Editing a nanobody against a PqqD family protein

The target is a PqqD family protein from an Oscillospiraceae bacterium, or possibly one domain of it. The binding site spans a strand, nearby loops and an adjoining helical surface. All structures and binding effects here come from calculation rather than experiment.

Target sequence: MMKGKKMKIKDGFVKCKIGEKYLVVTTGELGKTNNIMIELNETSSDIWDGVAAGLSTTEIAAKLCEKYAISAEKAQADTDKIIGNMKDAGIFE

Starting nanobody: QVQLVESGGGLVQPGRSLRLSCAASGYTISDSSLAWYRQAPGKQRELVASIYSESMYIYADSVKGRFTISRDNGKNTVYLQMNSLKPEDTAVYYCNVAYYDYWGQGTQVTVSS

This is the structural model for those sequences.
């Protein structure tokens, strides 16, 4: 967990589903400085949604474990990896 | 010792396609964040596309729908498929491994009549 601060996705990302893919585009002030499109698979979209709803990584992992019928250890590892990728990509404030 | 070698550039007419390759040696790309950047004369190097494992892909708005980043872990190679090329895509294209600041030498793409 980030020290003293929740994981907060920058304002200006808008996510939609097109076919089997989830796409995130930048809008508003964010779009002026980061004019990008992000493509997420279903699992990454679920994790994105959990972070946007203010869930902890443990809560997100629990939801993945139930939805995908995977072990708790794998769900936590996948969650941590994807959140790490979001951090590295500059998605969080 | 890590090497990234870009290839597949060339001179093409507008509307045509190219596929760039970046072969890695001394480094295994399967768990890495990989990116293609480009730099046109007189401009700053800019992000074109990134891949973060199989779960997240990022594209510059100027190339969305036209370019696709992918990788083949068995060949330790990352690709950039560039469709519907435009003159403004003219640049030197560089492959990069984000965490380690490893860069290739670049491959020139020129889109001109």
């Amino acid at each position: 967990m980030m020290k003293g601060k929740k994981m907060k996705i920058k304002d200006g990302f808008v996510k939609c589903k097109i076919g089997e893919k989830y796409l995130v585009v930048t809008t508003g002030e964010l779009g002026k400085t980061n004019n990008i499109m992000i493509e997420l698979n279903e699992t990454s979209s679920d994790i994105w949604d959990g972070v946007a709803a203010g869930l902890s990584t443990t809560e997100i992992a629990a939801k993945l474990c139930e939805k995908y019928a995977i072990s708790a250890e794998k769900a936590q590892a996948d969650t941590d990896k994807i959140i790490g990728n979001m951090k590295d990509a500059g998605i969080f404030e | 010792q890590v090497q990234l070698v870009e290839s597949g550039g060339g001179l093409v007419q507008p509307g045509r396609s190219l596929r760039l390759s970046c072969a890695a040696s001394g480094y295994t790309i399967s768990d890495s964040s990989l990116a293609w950047y480009r730099q046109a004369p007189g401009k700053q190097r800019e992000l074109v596309a990134s891949i973060y494992s199989e779960s997240m892909y990022i594209y510059a708005d100027s190339v969305k729908g036209r370019f696709t980043i992918s990788r083949d872990n068995g060949k330790n190679t990352v690709y950039l498929q560039m469709n519907s090329l435009k003159p403004e895509d003219t640049a030197v294209y560089y492959c990069n491994v984000a965490y380690y600041d490893y860069w290739g030498q670049g491959t020139q793409v020129t889109v001109s009549s």

Numbering is sequential along each chain, not by an antibody scheme. The target's strand runs from I36 to L40, between N35 and N41, and its helices present S44, K81, I82, N85, M86, D88 and A89, with I91 in a loop. Edits are always in the binder, and each variant is compared with the working design, the best so far.

1. Problem: What does E54V/Y57V in CDR2 do to the starting design? Solution: Predicted affinity decreases. Position 54 only grazes target N41 either way, and V57 keeps the tyrosine's backbone hydrogen bond to target E39. Nearby, binder S55 leaves target I82 and gains a hydrogen bond to N41, while binder Y59 meets E39. These shifts do not clearly explain the loss.

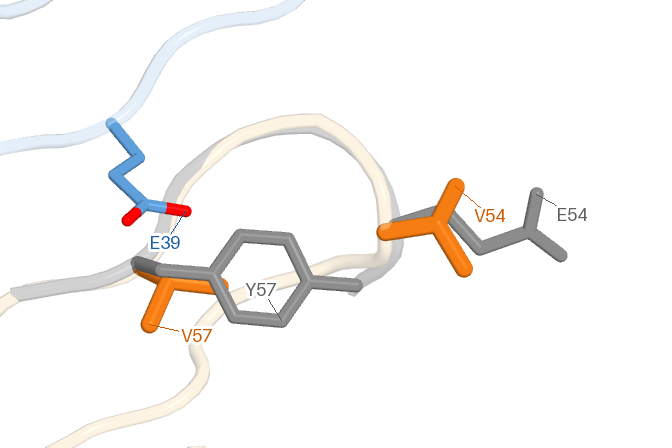
Y57V and E54V near target E39, with old side chains in gray, new ones in orange and target residues in blue. Throughout, dashed lines are the polar contacts of just the one model drawn; the discussion ignores those that don't recur across predictions.

2. Problem: How does S53D in CDR2 fare? Solution: It outperforms in silico and becomes the working design. Serine hardly reaches target K81 and N85, whereas aspartate forms a salt bridge with K81 and a hydrogen bond to N85. A carboxylate suits this lysine and amide, which probably helps here. Binder Y59 also settles against target E39.

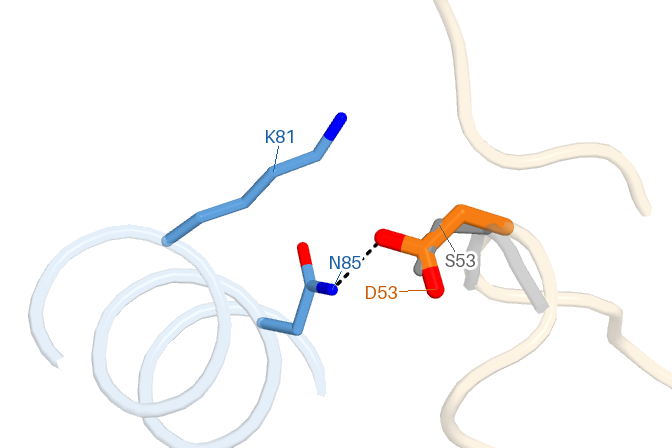
S53D with target K81 and N85.

3. Problem: What follows from S55G/I58Y in CDR2? Solution: A large predicted loss, with no reliable placement on the target. In the working design, S55 bonds through its backbone to target N41 and S44 and rests on I82, while I58 lies against target I36 and I38. Glycine may loosen the loop, or tyrosine may crowd the isoleucines.

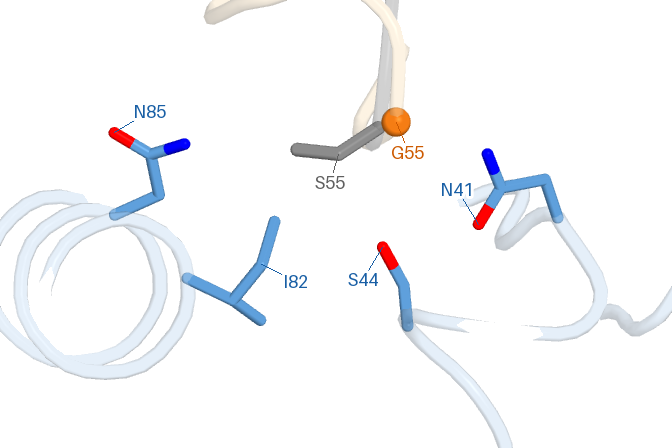
S55G with target N41, S44, I82 and N85.

4. Problem: How does E54Q/I58R in CDR2 compare? Solution: It is far inferior by the score, and its binding position is uncertain. Glutamine could in principle keep E54's backbone bond to target N41. Arginine brings a charge to the greasy surface of target I36 and I38, making it the likelier cause, though it is not tested alone.

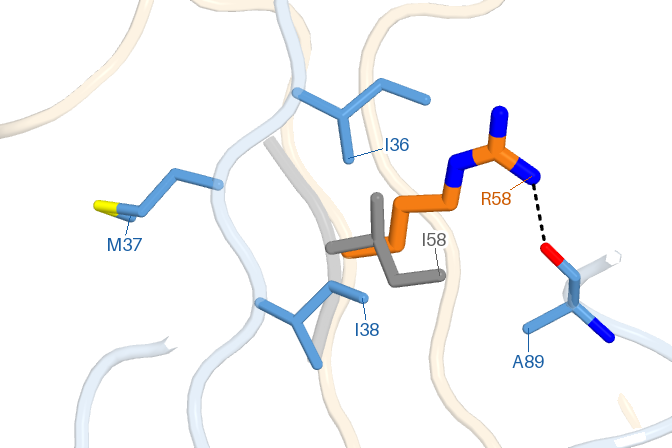
I58R with target I36, M37, I38 and A89.

5. Problem: What is the effect of Y52G in CDR2? Solution: It is expected to reduce affinity sharply. The tyrosine covers target N85, D88 and A89, while glycine only brushes N85. Binder D53 also loses its salt bridge and hydrogen bond, and S55 leaves target I82. New contacts, including binder S33 with target N85, do not compensate. The ring seems both to cover the helix and to steady its neighbours.

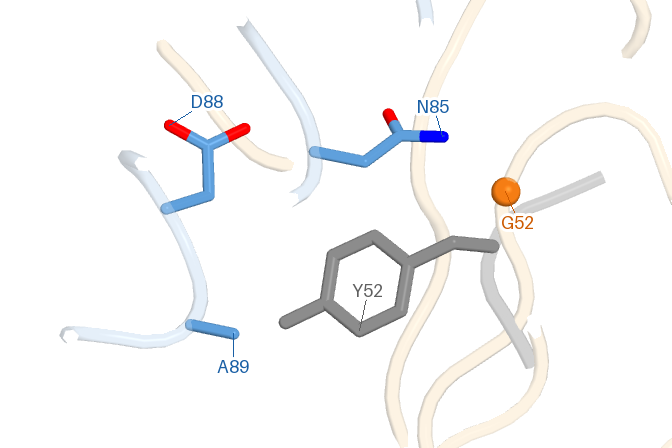
Y52G with target N85, D88 and A89.

6. Problem: Where does D53L/S55N in CDR2 lead? Solution: Predicted affinity decreases greatly. Leucine leans on target K81 but cannot make aspartate's polar bonds. Asparagine still bonds to target N41 and S44, but loses serine's backbone-to-backbone pairing with N41 and its contact with I82. Either edit could be responsible.

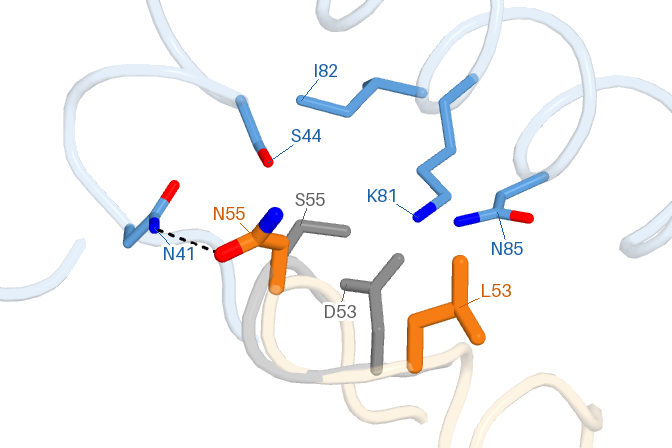
S55N and D53L with target N41, S44, K81, I82 and N85.

7. Problem: What happens with S55G/Y59L in CDR2? Solution: The variant badly underperforms in silico. Backbone bonds survive, from G55 to target N41 and S44 and from L59 to target M37. However, position 55 no longer touches target I82, position 59 leaves E39, and binder M56 slips off I91. Backbone pairing alone appears insufficient.

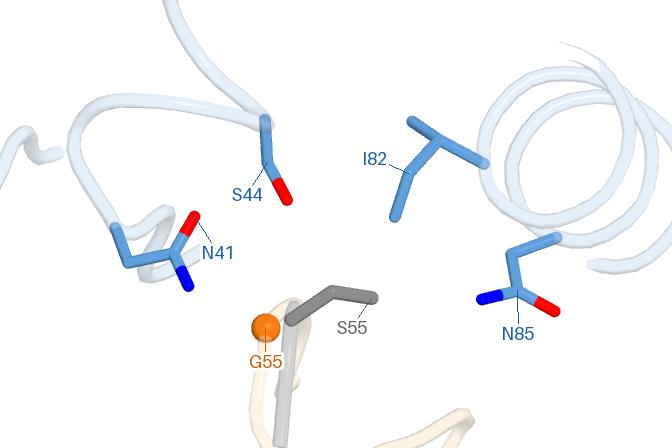
S55G with target N41, S44, I82 and N85.

8. Problem: What does E54D in CDR2 bring? Solution: Predicted affinity is essentially unchanged, and the working design stays. The shorter acid only skims target N41, where glutamate's backbone makes a hydrogen bond, and binder D53 gains packing against target K81. The lost bond apparently matters little, or is offset.

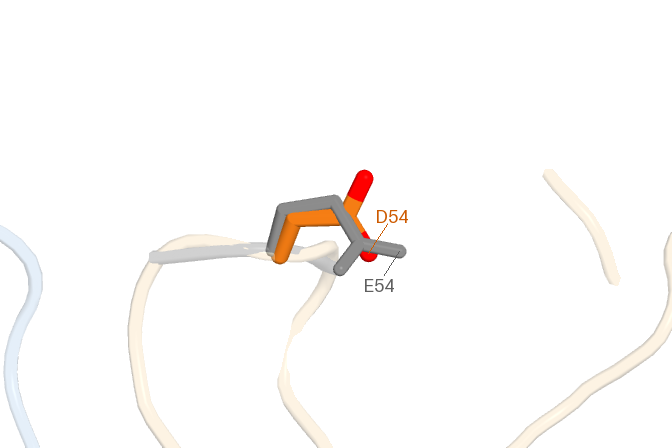
E54D, with no target residue near enough to draw.

9. Problem: How does Y52L/Y59N in CDR2 turn out? Solution: It is far inferior by the score and yields no trustworthy complex. The edits remove the rings that lie on the target's helix, at N85, D88 and A89, and on its strand, at E39. Smaller side chains may cover these surfaces poorly.

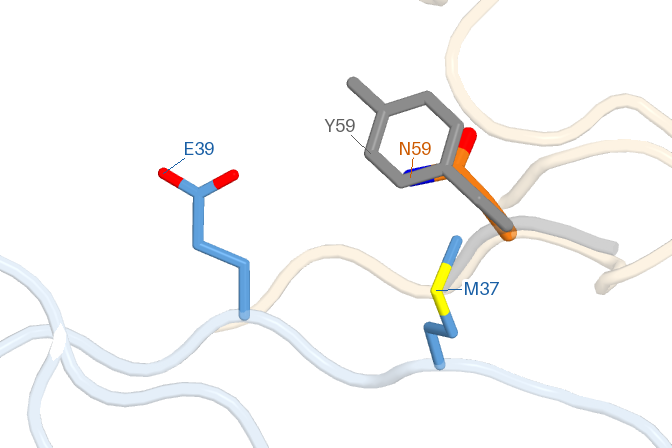
Y59N with target M37 and E39.

10. Problem: What comes of M56V/I58T in CDR2? Solution: A steep predicted loss, without a dependable binding position. M56 normally nestles among target I38, L40, N85 and I91, with I58 beside it on I36 and I38. Valine has less reach and threonine is more polar, so together they probably leave this largely hydrophobic patch underfilled.

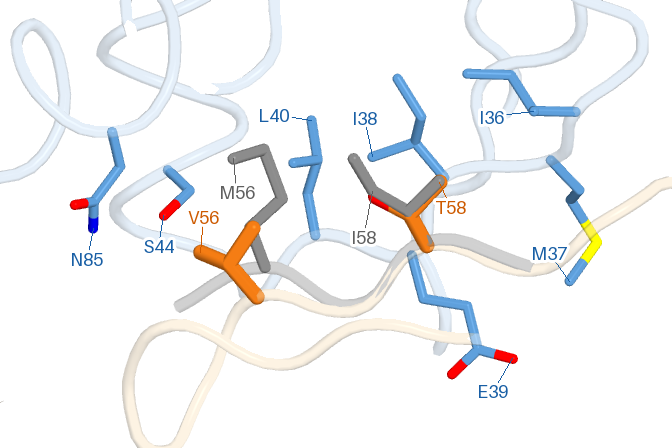
M56V and I58T, laid onto the earlier design's pose, with target residues including I36, I38, L40 and N85.

11. Problem: What does Y52M in CDR2 do? Solution: It is expected to reduce affinity greatly. Methionine keeps contact with target N85 and D88 but misses A89, and added contacts from binder D53, S55 and Y59 do not make up for it. Since glycine also fares poorly, the helix seems to favor a broad, rigid ring over a flexible chain or an empty space.

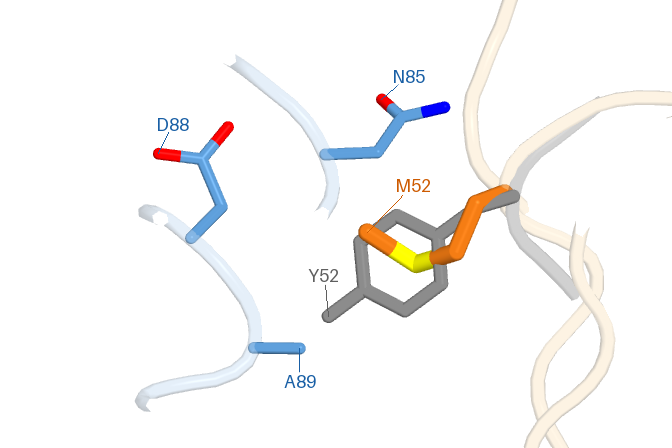
Y52M with target N85, D88 and A89.

12. Problem: How does Y52I/M56K in CDR2 perform? Solution: It underperforms by a wide margin in silico and cannot be placed with confidence. Isoleucine removes the ring from target N85, D88 and A89. Lysine is about as long as methionine, but would bring a charge among target I38, L40 and I91. Both edits plausibly hurt.

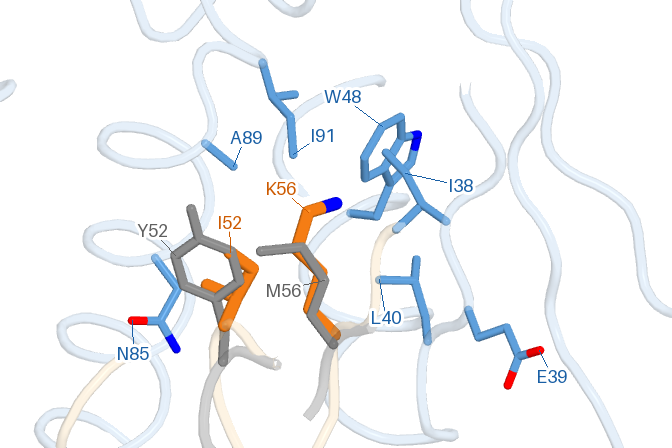
M56K and Y52I, laid onto the earlier design's pose, with target residues including I38, L40, N85, A89 and I91.

13. Problem: What results from D31G/Y99K, in CDR1 and CDR3? Solution: Predicted affinity increases, and both edits enter the working design. D31 has no lasting target contact, and G31 only grazes target K81. K99 gives up the tyrosine's hydrogen bond and packing with target D88, while binder Y59 leaves E39. The contacts do not explain the gain, though added positive charge near D88 might contribute.

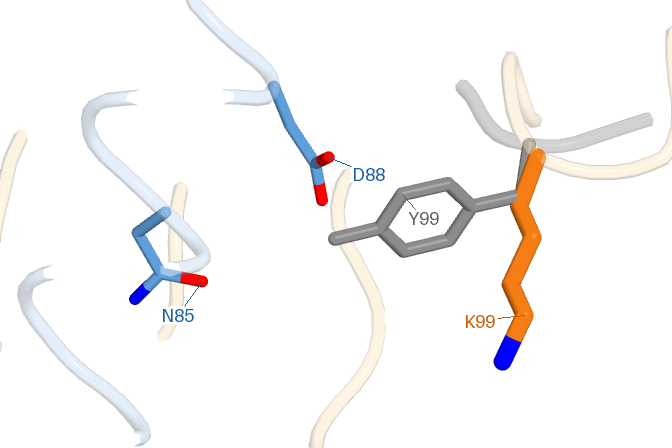
Y99K with target N85 and D88.

14. Problem: How does Y52S/I58T in CDR2 measure up? Solution: The result is a large predicted loss. Tyrosine rests on target N85 and A89, but serine scarcely reaches N85. Threonine keeps target I36 and loses I38. Neighbours rearrange, with binder M56 meeting target M86 and S55 leaving I82. Small polar side chains probably cover too little of the helix and strand.

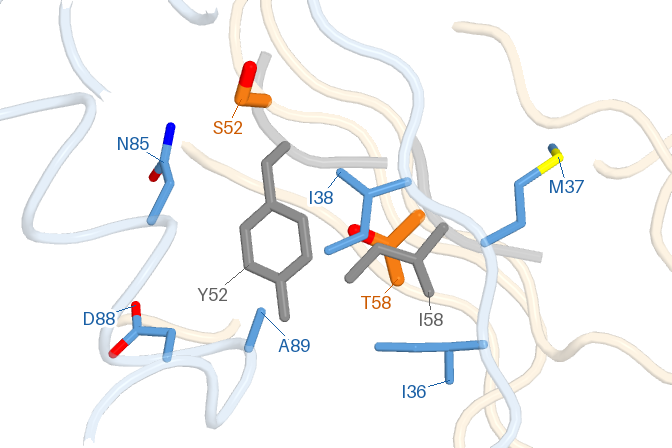
I58T and Y52S with target I36, M37, I38, N85, D88 and A89.

15. Problem: What is the outcome of S55Q/Y59N in CDR2? Solution: It is far inferior by the score. Yet Q55 retains serine's contacts with target N41, S44 and I82, and N59 keeps the backbone bond to target M37. The contacts leave the loss unexplained, although glutamine's bulk or the missing ring could matter.

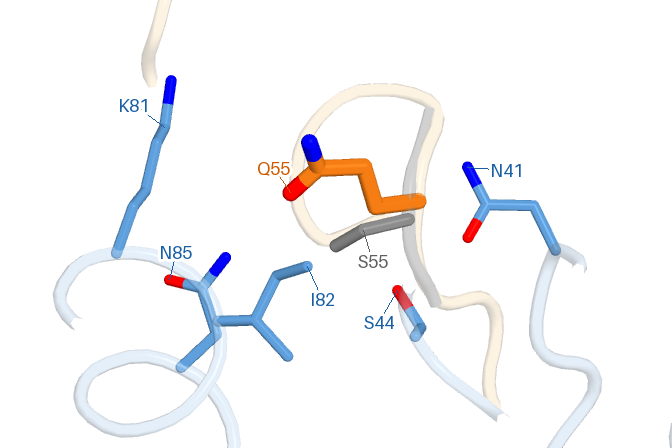
S55Q with target N41, S44, K81, I82 and N85.

16. Problem: What about Y59M in CDR2? Solution: Predicted affinity decreases. Methionine makes the same backbone bond to target M37 as tyrosine, so the contacts offer no cause. Every variant replacing Y59 fares worse, which suggests that the ring matters, perhaps by supporting the binder's own strand.

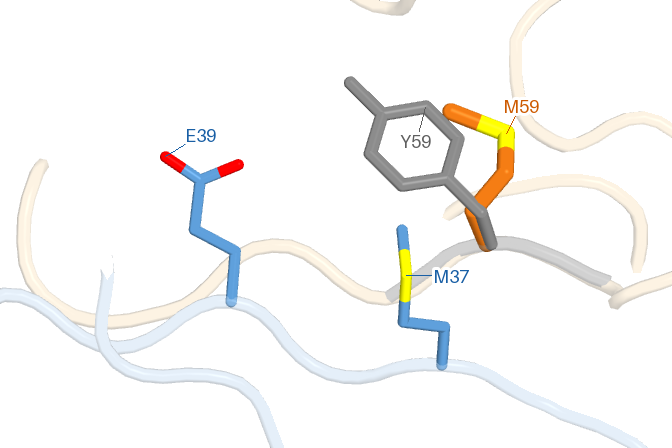
Y59M with target M37 and E39.

17. Problem: What does A98V/Y100K in CDR3 change? Solution: It is expected to enhance affinity, and the working design takes up both edits. Neither original residue holds a steady target contact, nor does K100, and V98 just brushes target D88. Binder K99, however, now lies against D88. A repositioned loop or extra positive charge may help, but neither edit can be credited alone.

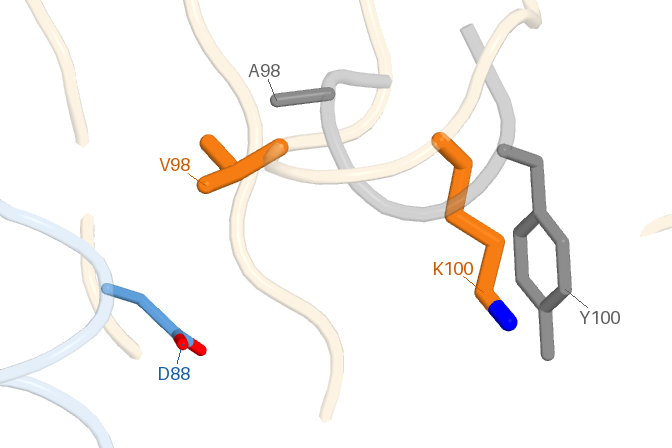
A98V and Y100K with target D88.

18. Problem: How does D53G/S55I in CDR2 do? Solution: Predicted affinity decreases sharply. D53 by now only rests against target K81, and glycine trades that for a faint touch on N85. I55 keeps target N41 and I82 but loses the bond to S44. Binder E54 also loses its bond to N41, while M56 gains target M86. A branched side chain at 55 may distort the turn.

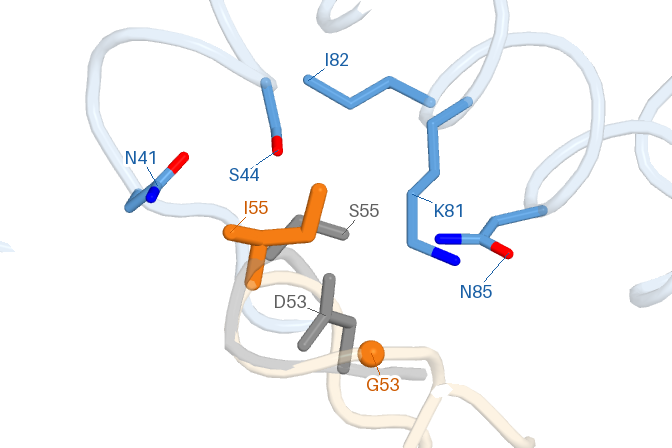
S55I and D53G with target N41, S44, K81, I82 and N85.

19. Problem: What does D53G in CDR2 do by itself? Solution: It is about level by the score, so D53 stays. Again, contact with target K81 gives way to a glancing one with N85. With its salt bridge already absent, aspartate seems dispensable in this design. That points to S55I, alone or in combination, as the source of the previous loss.

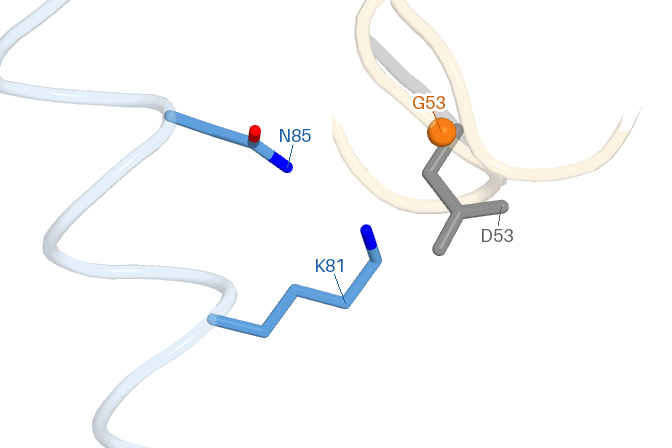
D53G with target K81 and N85.

The best design overall is variant 17, which carries D31G/S53D/A98V/Y99K/Y100K. It is far superior to the start by the score, and its interface is predicted with confidence.

Final nanobody: QVQLVESGGGLVQPGRSLRLSCAASGYTISGSSLAWYRQAPGKQRELVASIYDESMYIYADSVKGRFTISRDNGKNTVYLQMNSLKPEDTAVYYCNVVKKDYWGQGTQVTVSS

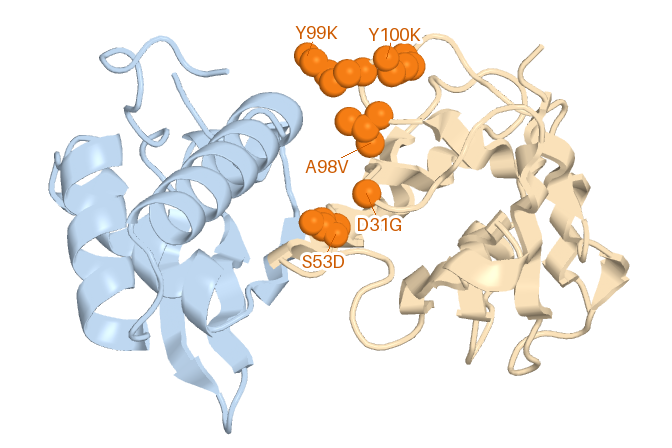
The whole final complex, with the target in pale blue, the binder in pale orange and side chains that differ from the start as orange spheres.

The predictions favor a binder whose CDR2 pairs with the target's strand, through backbone bonds from binder S55, Y57 and Y59 to target N41, E39 and M37. Framework D61 and K64 extend the interface onto target N35 and M37. The clearest side-chain preferences are tyrosine at 52, covering target N85 and A89, and tyrosine at 59. The predictions also favor small S55 beside target S44 and I82, long, nonpolar M56 among I38, L40 and I91, and hydrophobic I58 on I36 and I38, although these positions change only in paired edits.

The edges allow more freedom. Position 54 accepts either acid, and aspartate at 53 near target K81 gives an early predicted gain but later proves replaceable by glycine. G31 with K99, and V98 with K100, are favored as pairs, adding net positive charge and leaving K99 against target D88. The predictions argue against removing the ring at 52 or 59, replacing S55 with glycine or anything bulkier, and putting shorter, polar or charged side chains into the hydrophobic patch served by 56 and 58.